An arginine on a loop of the target, a dihydrofolate reductase family protein from Micrococcales, sat between the heavy and light chains of the starting antibody Fv, with residues from both reaching it. Nearby lay a threonine, a proline-cysteine stretch and a helix carrying two more arginines. All structures and binding effects described here were predicted by computer, and none was measured in a lab.

Target sequence: MAALVYVNNMSLDGFIEDPSGAPDFFPVDEEVFASHTELLEGASTFLYGRRLYEAMAVWETDPALAAQSAPMARFAAAWQAADKIVCSRTLTTVPTVRTRIEPCFDPAAVRELKAMADGPIIIGGADLAAQALDAGLVDECLLYIVPVH

Starting Fv: VH: EVQLQESGPSLVKPSQTLSLTCSVTGDSVASGHWSWIRKFPGNKLEYMGYISSSGSTKYHPSLKSRISITRDTSKNQYYLQLNSVTTEDTATYYCASSGGDVWGAGTTVTVSS VL: DIVLTQSPATLSVTPGDSVSLSCRASQSVYDDLHWYQQKSHESPRLLIKYATRLMSGIPSRFSGSGSGTDFTLSINSVETEDFGMYFCQQDDGFPLTFGGGTKLEIK

Computed backbone of the complex, before any changes:
């Protein structure tokens, strides 16, 4: 049974929300960025809310982002390789491959996914993670804290 | 082109069950996510609940004890059942895709003796 | 429940005027705020999704702005077909909720 891993999306949100001016922790936090990349490379599926999905989709939809450096190209490749499930009642189309939309978090469907997956499932977004926690489905929490100052 | 059409009674007596049908054309009810919304006199809209492509449902908490949303994939229809109606359930009832892109024309239901 | 408060309740204008309709949420809904138009005897029509994203087929005189708790629907140079009701709707929290509406009417 695959692990369901909650990754604190604050670090990822901050990094992704400004891709043109990449968050300043990127140059300082090379080890953190590499750790994220390794986590994504090991994952079978990403489980996202709409906002985090759209923030991350630039890793597929903006080739110039990946072209900025080898570490960014590696991250983009890792992100693109996994299956994505986007939980949204109102999103109707997605611009990325290997991506499907579900209207809600469904604990039974996630238990089935955990039973069948060939690697860890990464869940992002505080609301989605809270639902997974309430259902007893989260196996690990990975907290990435960007130092202030 | 996806189209939705409500059907059912226009008059229901208090304490009875309101049953409405939404007929879907241009898409499979099994592959979509479908909602019921109602509009009260005075232009107040209420989201009642939905049924997902997997058949999972979620209902407005105030209605949870008396609402049921179901579907029949062979007829390409989904349904609203609202038990124990009162005059406060008088409204125009709409079926809609969950994204809000497509709405039925609405059917007005009056609850009165 | 997340309460959406729309103002004004009624807005009387002459065709050609530019107007702004307000929607205020009781807590942050981020950008999960959508705008609908409903004309008399018609079903609601989705105009704007996610606060700012104009739906295909909606005239460019419509635009949306805001995030968090304060949102605005703007109509630049109102046309006669624009009169009717306007509702905001949030999809951040369940139950999904609508505002009370703004009636746009001819002066």
């Amino acid at each position: 049974m695959a692990a369901l891993v909650y990754v604190n999306n604050m670090s990822l949100d901050g990094f992704i929300e400004d891709p043109s001016g990449a968050p300043d922790f990127f140059p300082v936090d090379e080890e953190v960025f590499a750790s994220h990349t390794e986590l994504l490379e090991g994952a079978s599926t990403f489980l996202y809310g709409r906002r985090l999905y759209e923030a991350m989709a630039v890793w597929e939809t903006d080739p110039a982002l990946a072209a900025q450096s080898a570490p960014m190209a590696r991250f983009a490749a890792a992100w693109q390789a996994a299956d994505k499930i986007v939980c949204s009642r109102t999103l109707t189309t997605v611009p990325t491959v290997r991506t499907r939309i579900e209207p809600c978090f469904d604990p039974a469907a996630v238990r089935e996914l955990k039973a069948m997956a060939d690697g860890p499932i990464i869940i992002g977004g505080a609301d989605l993670a809270a639902q997974a926690l309430d259902a007893g489905l989260v196996d690990e929490c990975l907290l990435y804290i960007v130092p202030v100052h | 082109e996806v189209q939705l059409q409500e059907s059912g009674p226009s008059l229901v007596k208090p304490s009875q069950t309101l049953s409405l049908t939404c007929s879907v054309t241009g898409d499979s009810v099994a592959s979509g996510h479908w909602s019921w919304i109602r509009k009260f006199p005075g232009n107040k809209l209420e989201y009642m609940g939905y049924i997902s492509s997997s058949g999972s449902t979620k209902y407005h908490p105030s209605l949870k004890s008396r609402i049921s949303i179901t579907r029949d994939t062979s007829k390409n229809q989904y349904y609203l059942q609202l038990n124990s109606v009162t005059t406060e359930d008088t409204a125009t009832y709409y079926c809609a895709s969950s994204g809000g892109d497509v709405w039925g024309a609405g059917t007005t239901v009056t609850v009165s003796s | 429940d997340i309460v959406l408060t729309q103002s004004p309740a009624t807005l009387s204008v002459t065709p050609g005027d530019s107007v702004s309709l307000s929607c205020r949420a009781s807590q942050s809904v981020y950008d999960d705020l959508h705008w609908y138009q409903q004309k008399s005897h018609e079903s609601p029509r989705l105009l704007i999704k996610y606060a700012t994203r104009l739906m295909s087929g909606i005239p460019s005189r419509f635009s949306g702005s805001g995030s968090g708790t304060d949102f605005t629907l703007s109509i630049n140079s109102v046309e006669t077909e624009d009169f009717g009701m306007y509702f905001c709707q949030q999809d951040d929290g369940f139950p999904l909720t609508f505002g009370g509406g703004t009636k746009l009417e001819i002066k």

Antibody residues carry H: or L: for the heavy or light chain and are numbered sequentially along each, while target residues have no prefix. Each mutant was built on and compared with the parent sequence, meaning the best design up to that point.

The first mutant combined H:S98F in CDR-H3 with L:H34Y in CDR-L1. The serine had only grazed R89 and T90, and the histidine had rested against T90. The pair ranked better and became the parent sequence. H:F98 packed against R89, P103 and C104 and hydrogen bonded to R89 through its backbone, while L:Y34 added a hydrogen bond to T90. H:G99 and L:Q89 also gained hydrogen bonds to R89, though H:Y50 lost touch with R89 and L:D91 with T90. The larger rings probably filled the interface more fully, but neither mutation can be credited alone.

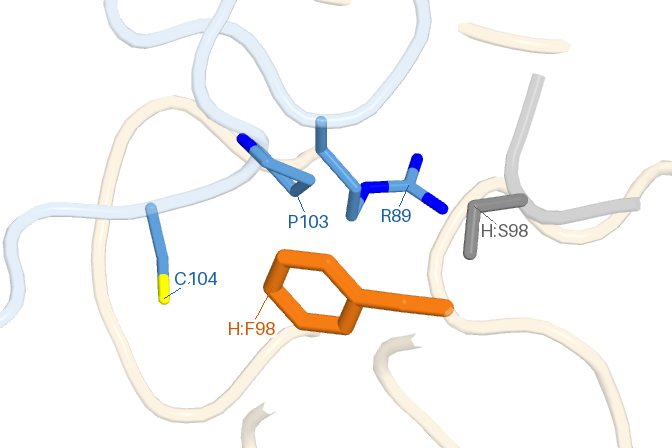
H:S98F beside R89, P103 and C104, with the old side chain in gray, the new one in orange and target residues in blue. Each close-up shows one of several predicted models, with close polar atoms joined by dashes; only those that persist from model to model count as bonds in the text.

L:D91N, in CDR-L3, changed an aspartate that lay against R89 and formed a salt bridge with it. This mutant scored far below the parent sequence, and no reliable binding pose emerged. Asparagine has nearly the same shape as aspartate, which points to the negative charge as the thing that mattered.

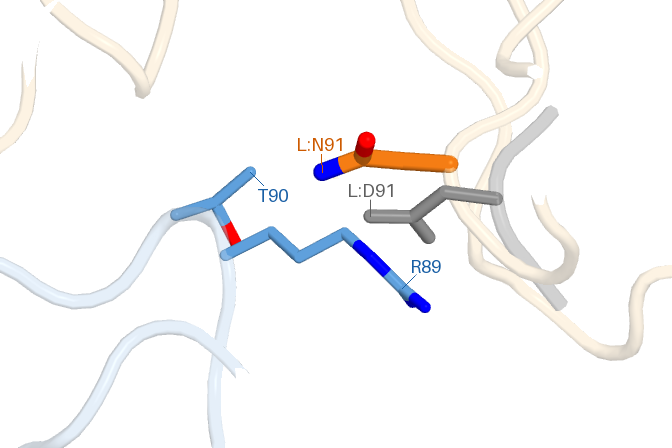
L:D91N with target residues R89 and T90.

H:S53R altered a CDR-H2 serine that had no lasting contact with the target. It was predicted to stabilize the complex and was carried forward. The arginine formed a salt bridge with E102, apparently supplying the reach and charge that serine lacked.

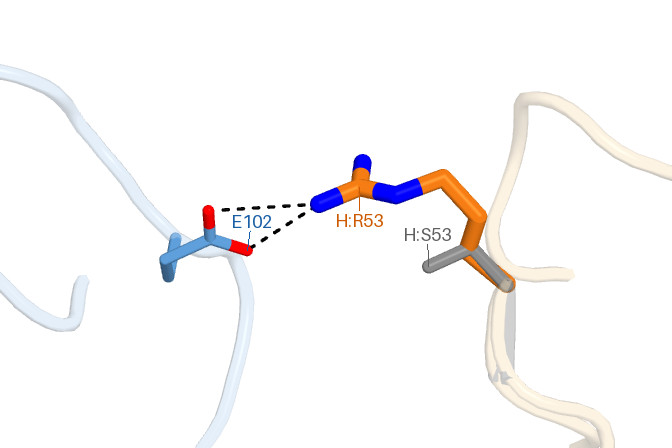
H:S53R with target residue E102.

H:R53K then swapped that partner of E102 for lysine. The ranking was essentially unchanged, and the parent sequence kept its arginine. Lysine made the same salt bridge, suggesting that either long, positive side chain would serve.

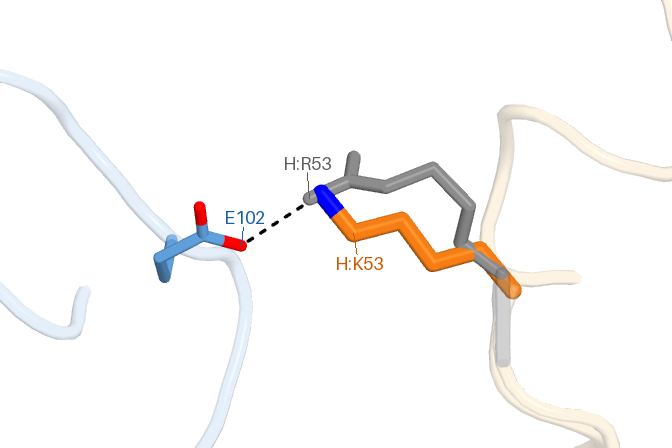
H:R53K with target residue E102.

On the light chain, L:R53L replaced a CDR-L2 arginine that paired with E54 but also sat close to the like-charged R50. The mutant ranked worse. Leucine found no steady contact, L:K49 stopped packing on T90, and L:Y50 traded a hydrogen bond to S88 for contacts with T90. The E54 salt bridge seemed to be worth more than any relief from repulsion.

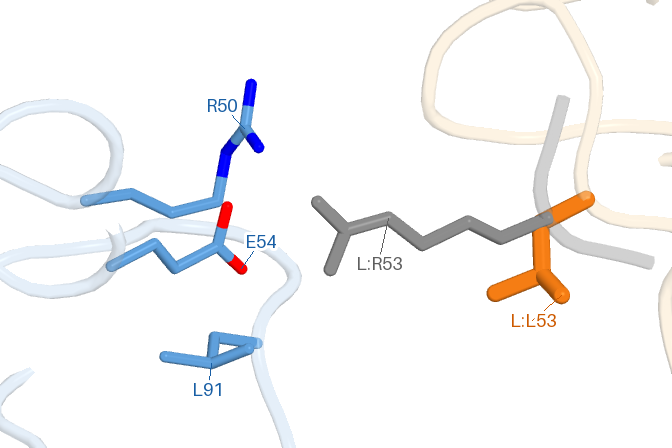
L:R53L with target residues R50, E54 and L91.

L:D32L took a CDR-L1 aspartate that bridged to both R50 and R51 and made it hydrophobic. The predicted result was a strong destabilization, with no trustworthy pose for the complex. Leucine could not pair with either arginine and presumably left their charges poorly compensated.

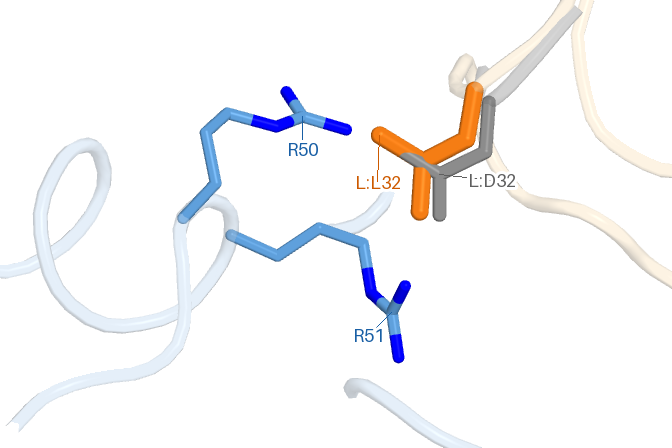
L:D32L near R50 and R51, with the mutant laid onto the earlier design's pose.

L:Y34G removed the tyrosine side chain that packed against T90 and hydrogen bonded to it. This ranked far worse, and the Fv could not be placed on the target with confidence. Glycine probably left a cavity beside T90 and may also have loosened the loop.

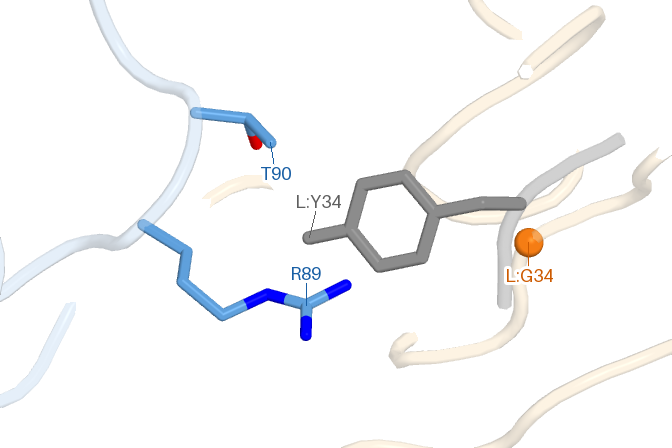
L:Y34G with target residues R89 and T90.

L:K49H changed a framework lysine that leaned on T90 and hydrogen bonded to its backbone. The mutant scored above the parent sequence and took its place. Histidine also packed and hydrogen bonded with T90, while the hydrogen bonds from L:Y34 to T90 and from L:Q89 to R89 disappeared. These contacts do not readily explain the gain, although shedding a positive charge near an arginine-rich surface may have helped.

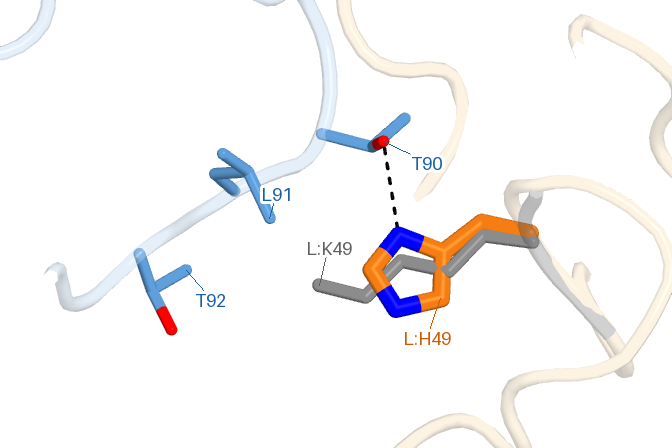
L:K49H with target residues T90, L91 and T92.

L:R53P returned to the arginine lying between E54 and R50. It scored below the parent sequence. Like leucine, proline made no stable contact with the target, so the missing E54 salt bridge was the simplest explanation for both results.

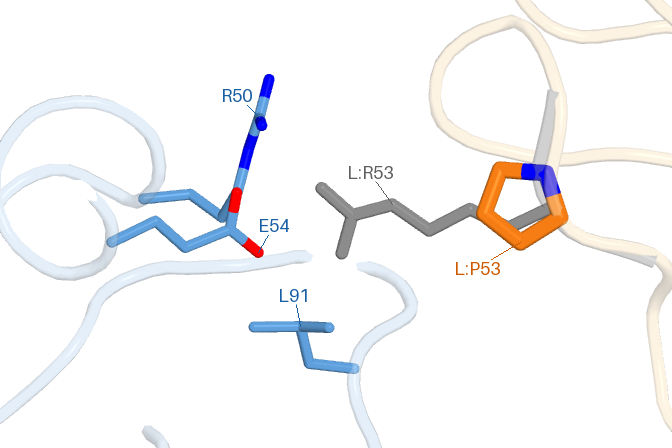
L:R53P with target residues R50, E54 and L91.

L:D91K reversed the charge of the aspartate paired with R89. It ranked far worse and gave no dependable pose. Lysine would put one positive charge against another, but since neutral asparagine had also fared badly, losing the acid was probably damaging enough by itself.

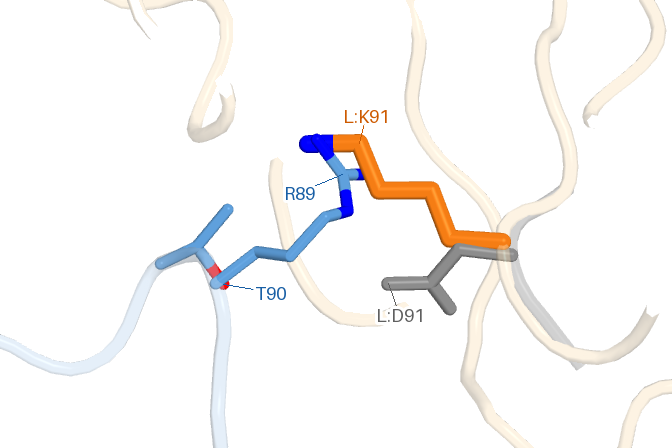
L:D91K near R89 and T90, with the mutant laid onto the earlier design's pose.

L:L96F enlarged a CDR-L3 leucine that packed against R89. The mutant scored about level with the parent sequence and was not adopted. Phenylalanine packed on the same arginine, so the position appeared to accept either hydrophobic shape.

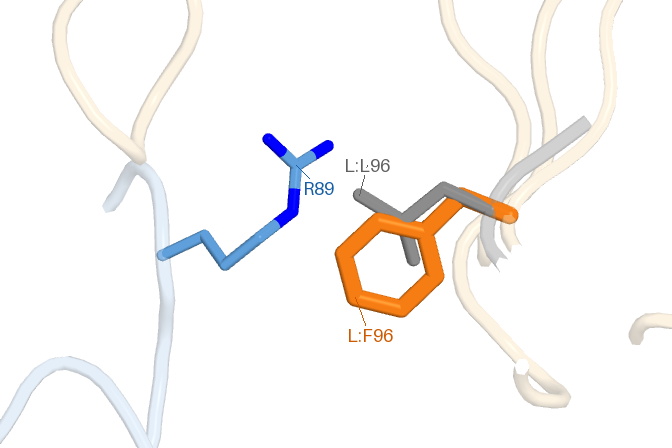
L:L96F with target residue R89.

Another mutant joined H:G99D in CDR-H3 with L:D31T in CDR-L1. The glycine had just brushed R89 and T90, and the aspartate had formed a salt bridge with R50. Together the mutations were predicted to destabilize the complex severely. H:D99 packed on T90 without forming a salt bridge to R89, and L:T31 offered R50 only a hydrogen bond. New contacts from H:H33 to C104 and L:Q89 to R89 did not compensate. Crowding at H:99, the lost charge at L:31, or both could have been responsible.

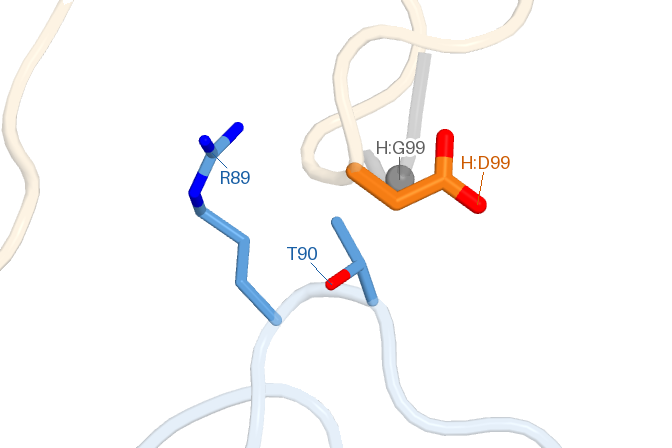
H:G99D with target residues R89 and T90.

L:Y50R replaced a CDR-L2 tyrosine that lay against R50 and L91 and hydrogen bonded to S88. The score fell far below that of the parent sequence. The new arginine reached E54 but pressed against the positive R50 and lost the contacts with L91 and S88. L:H49 also let go of T90, though L:Y34 regained its hydrogen bond there. The added salt bridge likely could not pay for the repulsion and the lost ring packing.

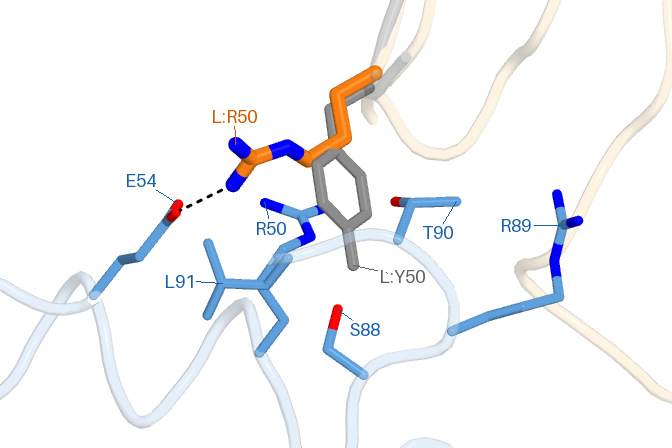
L:Y50R with target residues R50, E54, S88, R89, T90 and L91.

H:Y50F removed the hydroxyl from a CDR-H2 tyrosine that packed on C104. It made no appreciable difference to the ranking, and tyrosine stayed. Phenylalanine kept the C104 contact, implying that the ring did the work.

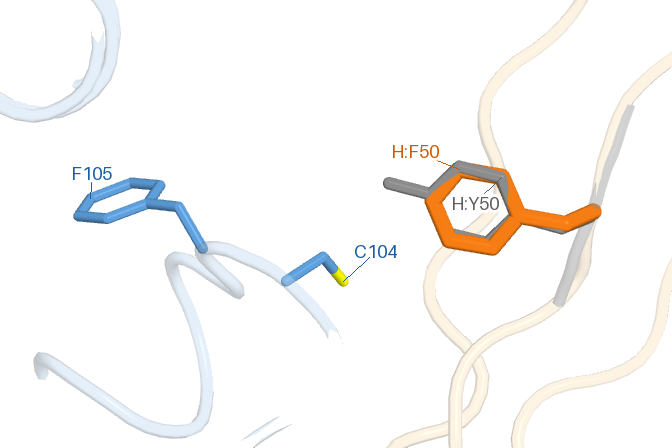
H:Y50F with target residues C104 and F105.

H:G99W put tryptophan in place of the glycine that skimmed R89 and T90. This mutant ranked far worse. The indole packed on R89 and P103, and L:Y36 and L:Q89 gained hydrogen bonds to R89, but L:D91 and L:L96 no longer packed against that arginine. The bulk seemed to disturb how R89 was seated, so extra contacts did not mean a better fit.

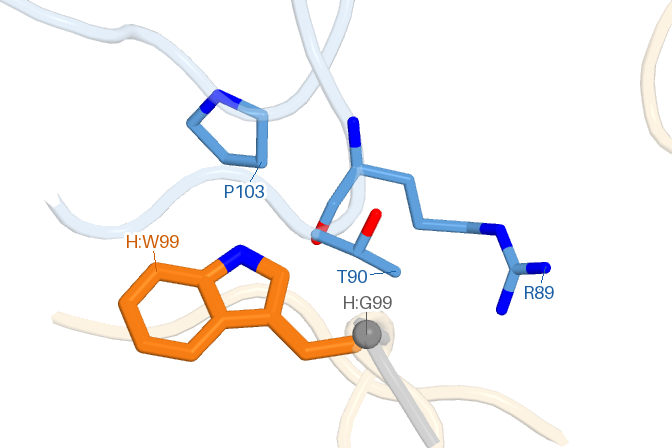
H:G99W with target residues R89, T90 and P103.

L:Y30Q and L:Y34T together replaced CDR-L1 tyrosines that packed on R51 and T90, respectively. The pair scored below the parent sequence. L:Q30 still lay against R51 and added a hydrogen bond, while L:T34 left T90 and hydrogen bonded to R89. L:D31 gained a salt bridge to R51 and L:H49 reached L91, but L:L96 came away from R89. Lost aromatic packing was a plausible cause, consistent with L:Y34G, though the effects of the two mutations could not be separated.

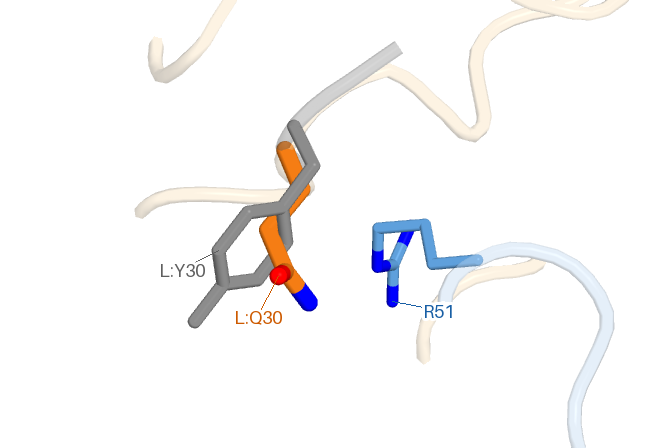
L:Y30Q with target residue R51.

The best design overall carried H:S98F, H:S53R, L:H34Y and L:K49H. It ranked far better than the starting Fv, and its interface was predicted with confidence.

Final Fv: VH: EVQLQESGPSLVKPSQTLSLTCSVTGDSVASGHWSWIRKFPGNKLEYMGYISRSGSTKYHPSLKSRISITRDTSKNQYYLQLNSVTTEDTATYYCASFGGDVWGAGTTVTVSS VL: DIVLTQSPATLSVTPGDSVSLSCRASQSVYDDLYWYQQKSHESPRLLIHYATRLMSGIPSRFSGSGSGTDFTLSINSVETEDFGMYFCQQDDGFPLTFGGGTKLEIK

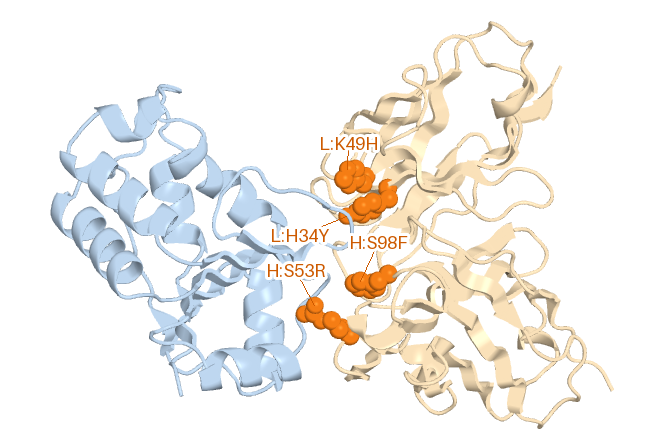
The final complex, with the target in pale blue, the Fv in pale orange and the side chains that differ from the start as orange spheres.

For this target, the predictions favored acids facing the arginines, above all L:D91 for R89 and L:D32 for R50 and R51. L:D31 also paired with R50, though it was never changed alone. The target's own acids were best met by long positive side chains, with arginine or lysine at H:53 for E102 and arginine at L:53 for E54. Serines H:S52, H:S54 and H:S56 hydrogen bonded to D106 in the final model.

Around those charges, the predictions favored rings: tyrosine at L:50 against R50 and L91, histidine at L:49 by T90, and the jointly introduced L:Y34 on T90 and H:F98 across R89, P103 and C104. Tyrosine or phenylalanine served equally at H:50, as did leucine or phenylalanine at L:96. The changes to avoid, by these predictions, were neutralizing or reversing the key aspartates, replacing the L:50 ring with a positive charge, stripping the side chain from L:34, and putting bulk in place of the glycine at H:99 next to R89.